Designing a minibinder for a YwqK family antitoxin

The target is a toxin-antitoxin system YwqK family antitoxin from Cryomorphaceae.

Target sequence: MRIFKKITIGMLLLGTFSATAGNYAEANETDGNEIYLDAYLRVTKKKSLASYYCTVDEKSSEGFHVKAYFLSGELKMDGWYADEDMQVEQGLFTYFYQSGQIESVGEYKEGVKVGVWKRFDSYGTEKPEKVYQSLEVMKAIEEAKKLEEKK

Starting binder sequence: MEEISEEEFQRRVRQARERAERSFPEGTELYVRMKIQLLKAQLADYEPEEAAKVVQKIRILEELLRELERE

In silico complex, binder last:
């Protein structure tokens, strides 16, 4: 009963499952839709070592929409990957505290944080944002350094 | 503690290479070098829970960089 109630509610996405209370245990375990993650958000085969679990939904041929949850059922992360192995973050990511409040939100490109990242404490108070340079900008800076070197 | 086998590590290096070459065919080595620099610079901002994953990405990219430098 530990996380069943919350997970069942959160997993009622398609409306194809017959019973609401049993959908998680019956459908998702059998289908292998859930992937378990350790405390470092790395895939683990051992459920006993898991701190989170996630679902992966392939959208429109080029992206994988991933939602990760605390084992108790609350949403931890909603994000996008370019690959099914979840090695390359690509797009909008939102992280949550277990309370459901947003912890941070921003964008990844090619597995690297880019642009403005909004951050909040666990009370919902905004923390100083972080701004990350893109790979294209870093490439341009490095090329400019090489030109200066030639002078 | 490293959780992936040498086989899986090399598979990820190969995948990273294919992606880098597809994405930046005219500057693959520079792209990989810059990506490593960005990830290392960002590492101090990651929560401990995420830092191990970033370190693993860096290790994979560093091996890819070594391969590219030998060519």
């Amino acid at each position: 009963m530990r996380i069943f109630k919350k997970i069942t509610i959160g997993m009622l996405l398609l409306g194809t499952f017959s019973a609401t209370a049993g959908n998680y245990a019956e459908a998702n375990e059998t289908d292998g839709n859930e992937i378990y993650l350790d405390a470092y958000l790395r895939v683990t085969k051992k459920k006993s070592l898991a701190s989170y679990y996630c679902t992966v939904d392939e959208k429109s041929s080029e992206g994988f929409h991933v939602k990760a949850y605390f084992l108790s059922g609350e949403l931890k992360m909603d994000g996008w990957y370019a690959d099914e192995d979840m090695q390359v973050e690509q797009g909008l990511f939102t992280y949550f505290y277990q309370s459901g409040q947003i912890e941070s939100v921003g964008e990844y490109k090619e597995g690297v944080k880019v642009g403005v990242w909004k951050r909040f404490d666990s009370y919902g108070t905004e923390k100083p944002e972080k701004v990350y340079q893109s790979l294209e900008v870093m490439k341009a800076i490095e090329e400019a350094k090489k030109l200066e070197e030639k002078k | 503690m490293e959780e992936i086998s040498e086989e899986e590590f090399q598979r990820r290096v190969r995948q990273a290479r294919e992606r880098a070459e597809r994405s930046f065919p005219e500057g693959t080595e520079l792209y990989v070098r810059m990506k490593i620099q960005l990830l290392k610079a960002q590492l101090a901002d990651y929560e401990p829970e995420e830092a191990a994953k970033v370190v693993q990405k860096i290790r994979i990219l560093e091996e890819l960089l070594r391969e590219l430098e030998r060519e």

All structures and outcomes here come from computation, not from an assay.

Q: Is mutating the binder's Gln15 to Arg bad news for binding?

A: No, predicted binding rises. In the binder's first helix, Gln15 hydrogen bonds to target Asp85, whereas Arg forms salt bridges with both Asp85 and its neighbour Glu84. A long, positive side chain appears to suit this acidic loop. This design becomes the parent sequence, on which further mutations are made.

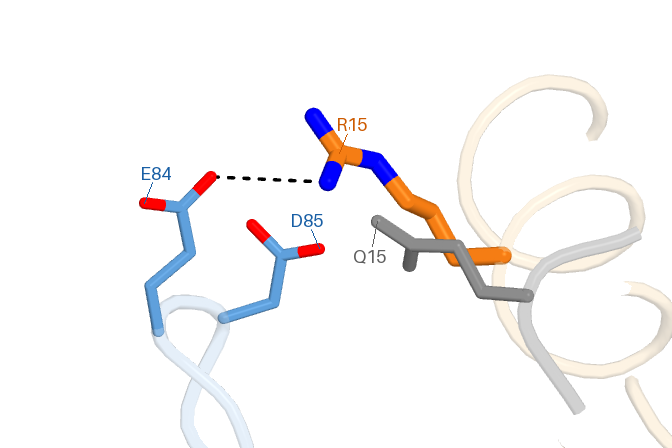
Gln15 to Arg beside target Glu84 and Asp85, with the old side chain gray, the new one orange and target residues blue. The close-ups each come from a single predicted structure, whose polar contacts are dashed; only those that persist from model to model count as bonds in the text.

Q: Estimate whether Pro25 to Asn with Glu49 to Leu improves, impairs or maintains binding.

A: It likely impairs binding severely. Pro25, in a binder loop, grazes target Lys145, and Glu49, in the third helix, sits near the like-charged target Glu103. Neither replacement makes a steady contact, and the binder docks differently. Losing proline's rigidity might outweigh any relief from repulsion, but the two effects cannot be separated. The parent sequence stays.

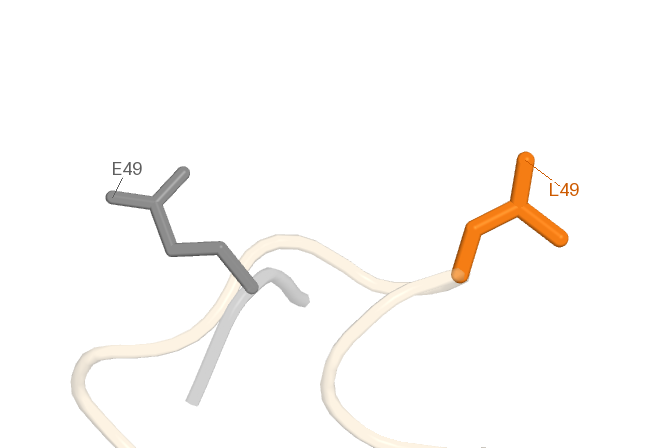
Glu49 to Leu, with the old binder laid onto the new pose and no target residue close enough to draw.

Q: If Arg12 to Tyr and Gln42 to Glu were made together, would binding suffer?

A: Yes, predicted binding suffers badly. In the first helix, Tyr12 rests against target Asp85 and Gln87 but lacks the arginine's hydrogen bond to Gln87. In the second helix, Gln42 hydrogen bonds to target Ser134 and the Lys113 backbone, while Glu keeps only the packing against target Tyr132. Glutamate cannot donate a hydrogen bond as an amide does, which may matter, though either mutation could be responsible. Both are dropped.

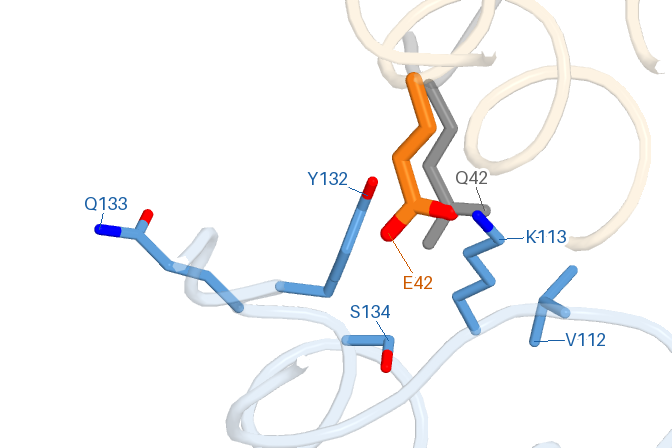
Gln42 to Glu among target Val112, Lys113, Tyr132 and Ser134.

Q: If you tried Arg11 to Lys in the binder, what would you anticipate for binding?

A: A predicted decline. Arg11, in the first helix, forms a salt bridge with target Asp85. Lys keeps the charge but finds no steady partner, and the binder's Arg15 also loses its bridge to target Glu84. Arginine's reach and broad guanidinium group seem to matter beyond charge alone, so it stays.

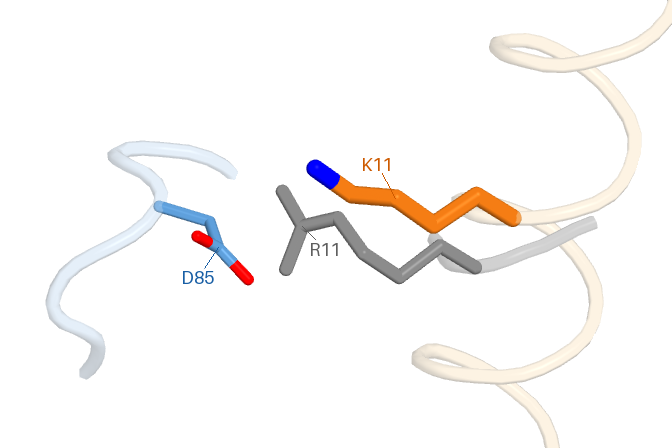
Arg11 to Lys near target Asp85.

Q: Predict the direction in which Arg19 to Glu shifts affinity for the target.

A: Downward; affinity likely drops. From the first helix, Arg19 lies against target Val88 and pairs with target Glu110. Glu gives up both contacts and sets a negative charge beside Glu110, so attraction presumably turns to repulsion. The mutation is not kept.

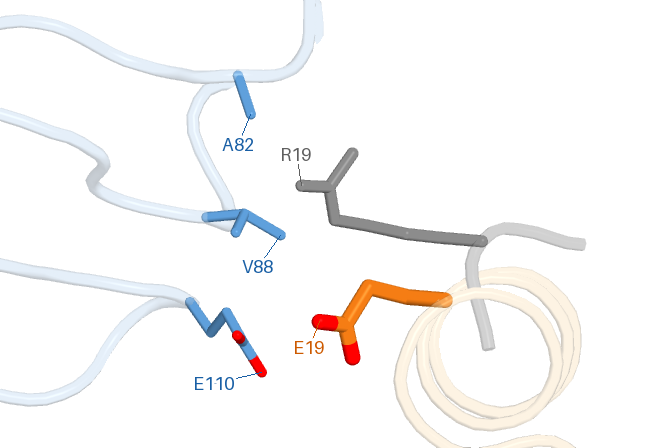
Arg19 to Glu near target Ala82, Val88 and Glu110.

Q: What happens to binding if we go with Arg11 to Leu and Glu26 to Met?

A: Predicted binding gets weaker. Leu11 cannot form the salt bridge with target Asp85, and the binder's bridges from Arg15 to target Glu84 and from Arg19 to target Glu110 also go, although Arg19 picks up target Asp83. Glu26, in a loop, only brushes target Lys145 and Glu148, and Met makes no steady contact. The earlier lysine result points toward position 11, without clearing Met26. Neither is kept.

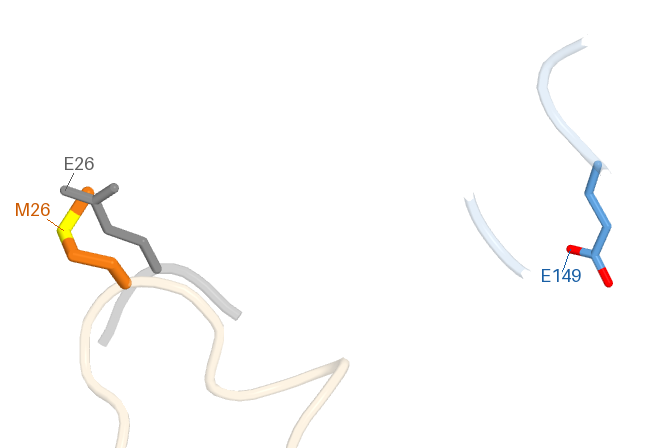
Glu26 to Met near target Glu149.

Q: Is Glu3 to Ile bad news for binding?

A: No, the prediction is roughly neutral. Glu3, near the binder's N-terminus, forms a salt bridge with target Arg42, while Ile only skims Arg42 and target Asp38. A bridge on a presumably flexible, exposed tail may be worth little. With nothing gained, the parent sequence keeps Glu3.

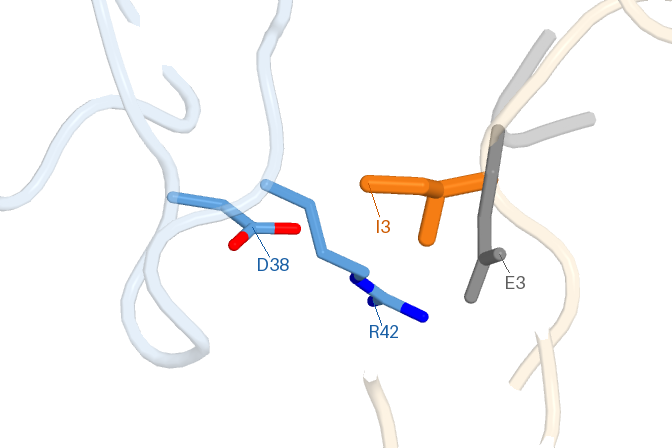
Glu3 to Ile near target Asp38 and Arg42.

Q: Estimate whether Arg11 to Pro improves, impairs or maintains binding.

A: It likely impairs binding severely. Like Lys and Leu, Pro loses the bridge to target Asp85. It also lacks the backbone NH that a helix needs, so distortion of the first helix may explain the larger loss. Arg11 remains.

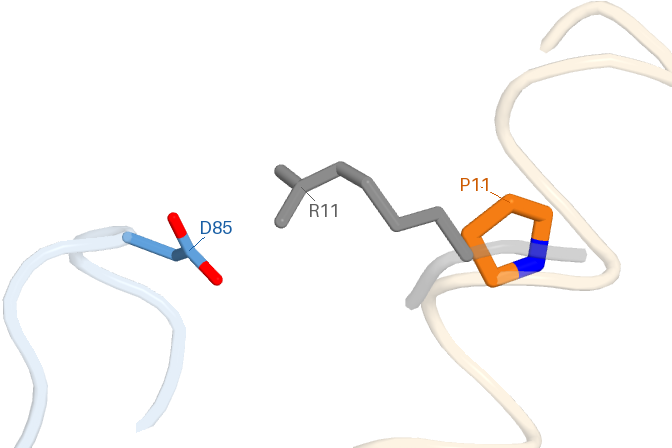
Arg11 to Pro near target Asp85.

Q: If Lys35 to Leu were made, would binding to the target suffer?

A: No, binding is predicted to improve. Lys35, in the second helix, hydrogen bonds to the backbone of target Glu110 and presses against Glu110 and target Val112. Leu makes only light contact with those two and target Met138, so its contacts do not explain the gain. Possibly a compact, helix-friendly hydrophobic residue is easier to accommodate beside Val112 than a charged one. This design becomes the parent sequence.

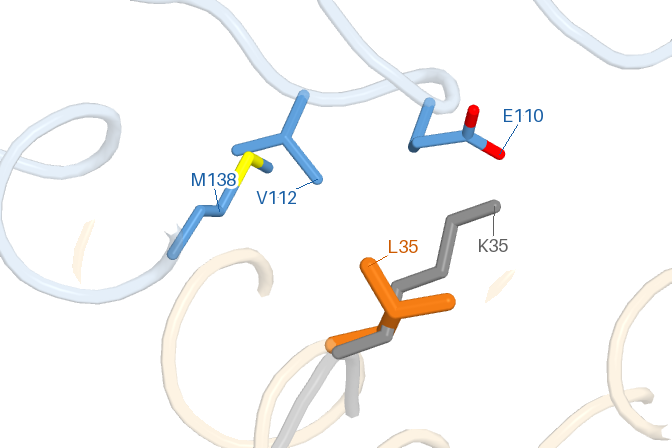
Lys35 to Leu near target Glu110, Val112 and Met138.

Q: If you tried Leu38 to Asn, what would you anticipate for binding?

A: A predicted decline. Leu38, in the second helix, nestles against target Val112, Ser134, Val137 and Met138, a mostly nonpolar patch. Asn retains only Val112 and Met138. Its short, polar side chain probably covers the patch poorly, and Leu38 stays.

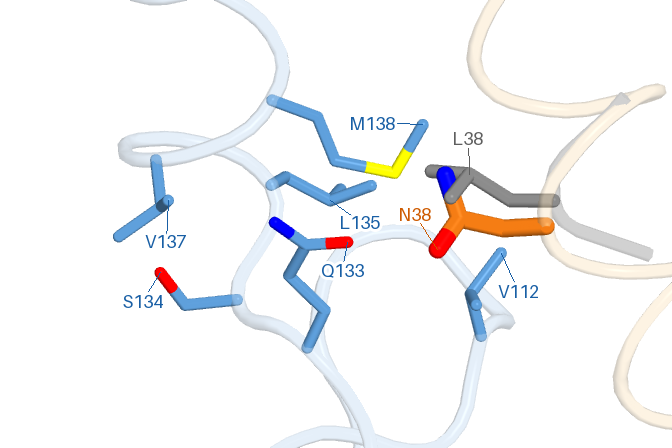
Leu38 to Asn among target Val112, Ser134, Val137 and Met138.

Q: Predict the direction in which Arg19 to Tyr with Gln56 to Glu shifts affinity.

A: Downward; affinity likely drops. Tyr19 trades the salt bridge with target Glu110 for a hydrogen bond and lies against target Ala82 as well as Val88. In the third helix, Glu56 turns a glancing contact with target Arg42 into a salt bridge. Both look reasonable, and apart from the binder's Leu38 losing touch with target Met138, the contacts offer little explanation. The pair is dropped.

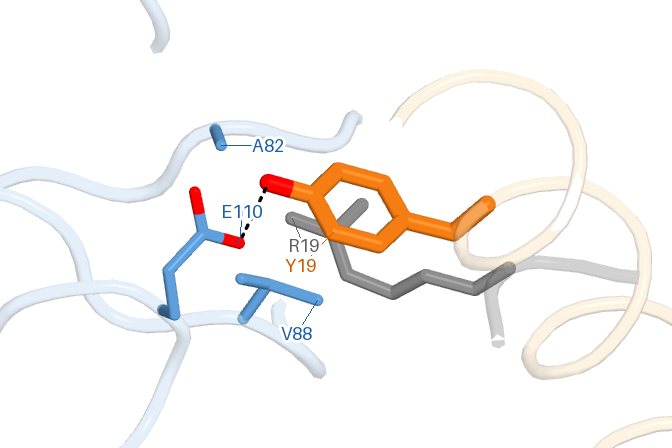
Arg19 to Tyr near target Ala82, Val88 and Glu110.

Q: What happens to binding if we go with Leu38 to Ile?

A: Predicted binding gets weaker. Ile still meets target Val112 and Val137 but loses Ser134 and Met138, and the binder's Met34 comes away from target Ile141. Ile is as hydrophobic as Leu but branches closer to the backbone. Together with the Asn result, this suggests that the patch selects for leucine's shape, so Leu38 is retained.

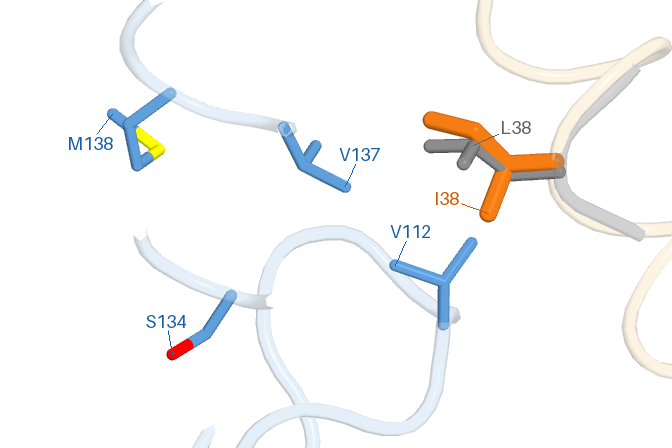
Leu38 to Ile among target Val112, Ser134, Val137 and Met138.

Q: Is Leu35 to Tyr bad news for binding?

A: Yes, predicted binding falls sharply. Tyr does more locally than Leu, hydrogen bonding to the backbone of target Glu110 and packing against target Val112 and Leu135. However, the binder's Arg19 loses its bridge to Glu110, and its Gln42 no longer packs against target Lys113. The bulky ring may disturb the surrounding fit. Both Lys and Tyr make that backbone hydrogen bond, and both fare worse than Leu, which stays.

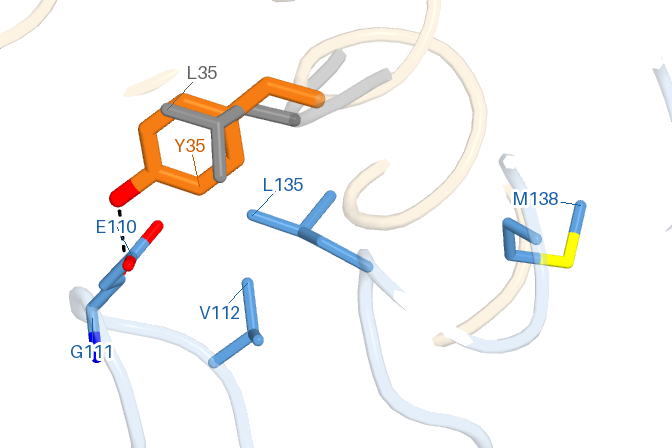
Leu35 to Tyr among target Glu110, Val112, Leu135 and Met138.

Q: Estimate whether Arg19 to Tyr with Ala52 to Pro improves, impairs or maintains binding.

A: It likely improves binding. Tyr19 again lies against target Ala82 and Val88 and hydrogen bonds to target Glu110 in place of the salt bridge. Pro52, early in the third helix, packs against target Tyr40 as Ala did, and its ring may sit well on the aromatic surface. Elsewhere, the binder's Glu8 pairs with target Lys45 and its Arg12 bonds to the backbone of target Val43, while some packing is lost.

Tyr19 appears in a weaker design with Glu56 and a stronger one with Pro52, so the accompanying mutation matters, but neither of the present two is tested alone. Both enter the parent sequence.

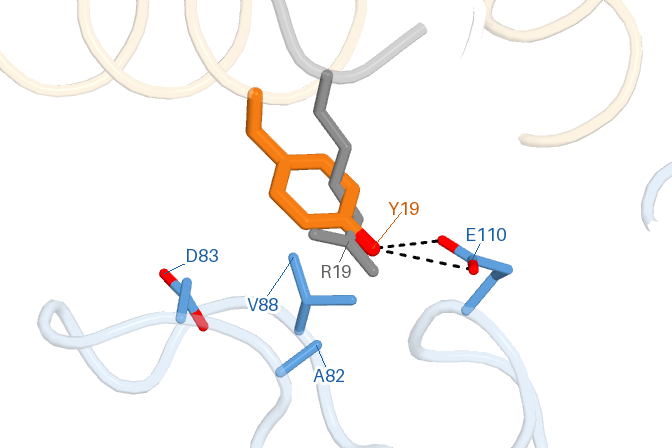
Arg19 to Tyr near target Ala82, Asp83, Val88 and Glu110.

Q: If Tyr19 to Phe were made, would binding to the target suffer?

A: No, it is predicted to hold steady. Phe loses the hydrogen bond to target Glu110 but packs against it, along with target Ala82 and Val88. The ring therefore seems to matter more than the hydroxyl. The parent sequence keeps Tyr19.

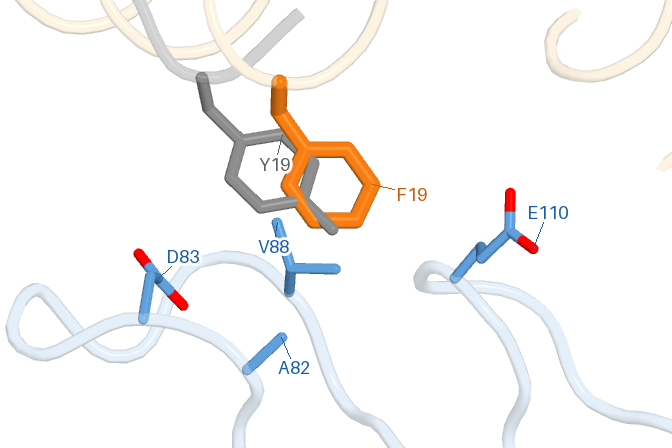
Tyr19 to Phe near target Ala82, Asp83, Val88 and Glu110.

Q: If you tried Phe24 to Leu, what would you anticipate for binding?

A: A steep predicted decline. Phe24, in the loop after the first helix, rests against target Glu110. With Leu, the binder cannot be placed reliably on the target, so there are no new contacts to interpret. The aromatic ring may support the binder's own loop as well as the interface. Phe24 stays.

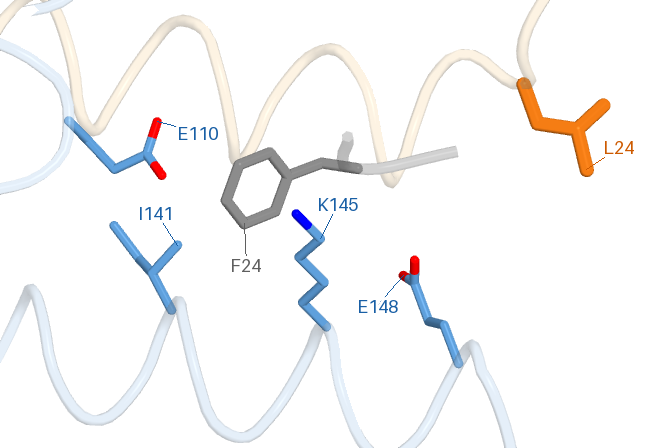
Phe24 to Leu, laid onto the earlier design's pose, with target Glu110, Ile141, Lys145 and Glu148.

Q: Predict the direction in which Glu2 to Leu with Glu26 to Arg shifts affinity.

A: Downward; affinity likely drops a long way. Glu2, on the binder's tail, forms a salt bridge with target Lys46 and touches target Leu49, while Glu26 has no steady partner. The double mutant has no dependable modelled position on the target. Leu cannot keep that bridge, but the charge reversal in the loop could also be responsible. Neither mutation is kept.

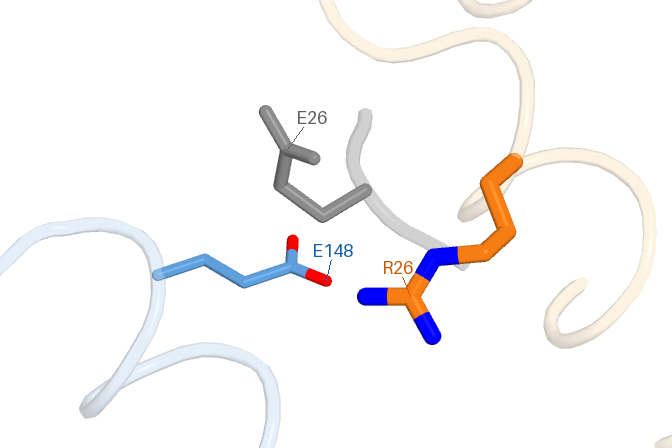
Glu26 to Arg, laid onto the earlier design's pose, near target Glu148.

Q: What happens to binding if we go with Ser23 to Asp?

A: Predicted binding gets much weaker. Ser23, at the end of the first helix, has no steady target contact, but Asp brings a negative charge close to target Glu110. Further along the helix, Glu8 loses its bridge to target Lys45 and Arg12 its bond to the target Val43 backbone. As with Glu at position 19, repulsion from Glu110 is a plausible cause. Ser23 remains.

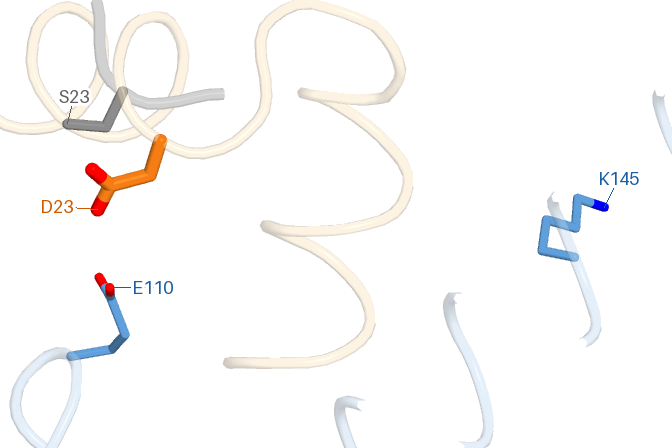
Ser23 to Asp near target Glu110 and Lys145.

Q: Is Arg70 to Ala bad news for binding?

A: No, predicted binding is essentially unchanged. Position 70 lies at the far end of the third helix, where neither side chain makes steady contact with the target, so there is presumably little to gain or lose. The parent sequence is left as it is.

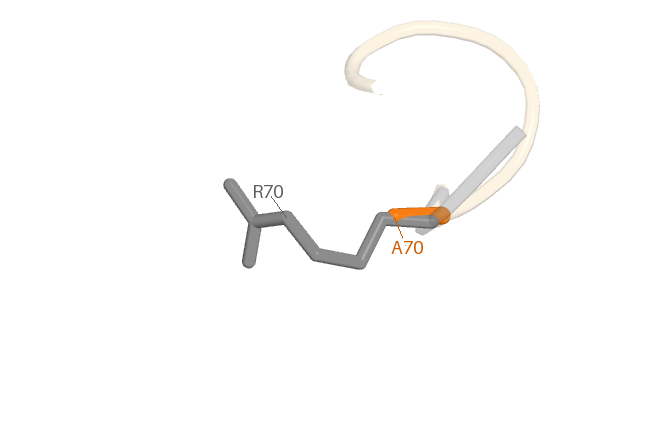
Arg70 to Ala, with no target residue close enough to draw.

The best design overall carries Gln15 to Arg, Arg19 to Tyr, Lys35 to Leu and Ala52 to Pro. It is predicted to bind far better than the starting binder, with a confidently modelled interface.

Final binder sequence: MEEISEEEFQRRVRRAREYAERSFPEGTELYVRMLIQLLKAQLADYEPEEAPKVVQKIRILEELLRELERE

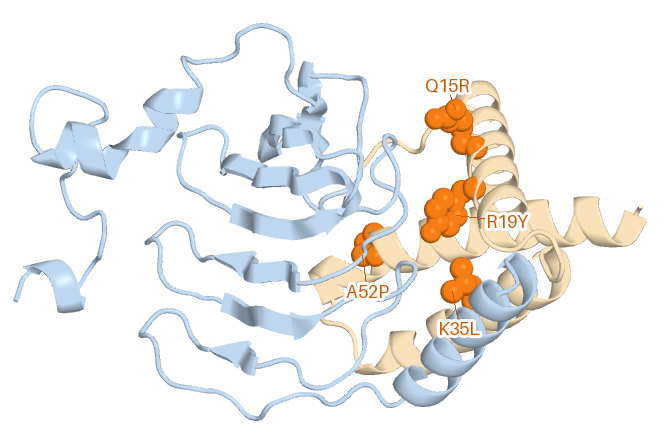
The whole final complex, with the target pale blue, the binder pale orange and side chains that differ from the start shown as orange spheres.

Against the target's acidic Glu84 and Asp85, the predictions favor arginine at binder positions 11 and 15, and Lys is not an adequate substitute at 11. Over target Ala82 and Val88, Tyr and Phe serve about equally at position 19, at least alongside Pro52 on target Tyr40. Beside target Glu110, they favor keeping the aromatic Phe24. Around target Val112, they favor leucine at both 35 and 38, where size and shape appear to count as much as hydrophobicity.

The modelled interface also relies on contacts that are not tested individually. The binder's Gln42 bonds to the target Lys113 backbone, its Lys53 and Lys57 pair with target Glu89, and its Glu2 and Glu8 meet target Lys46 and Lys45. Binder positions 3 and 70 tolerate the mutations tried.

The predictions argue against acidic side chains at 19 or 23 near target Glu110, proline at 11 within the first helix, a bulky ring at 35, and a short polar or beta-branched residue at 38.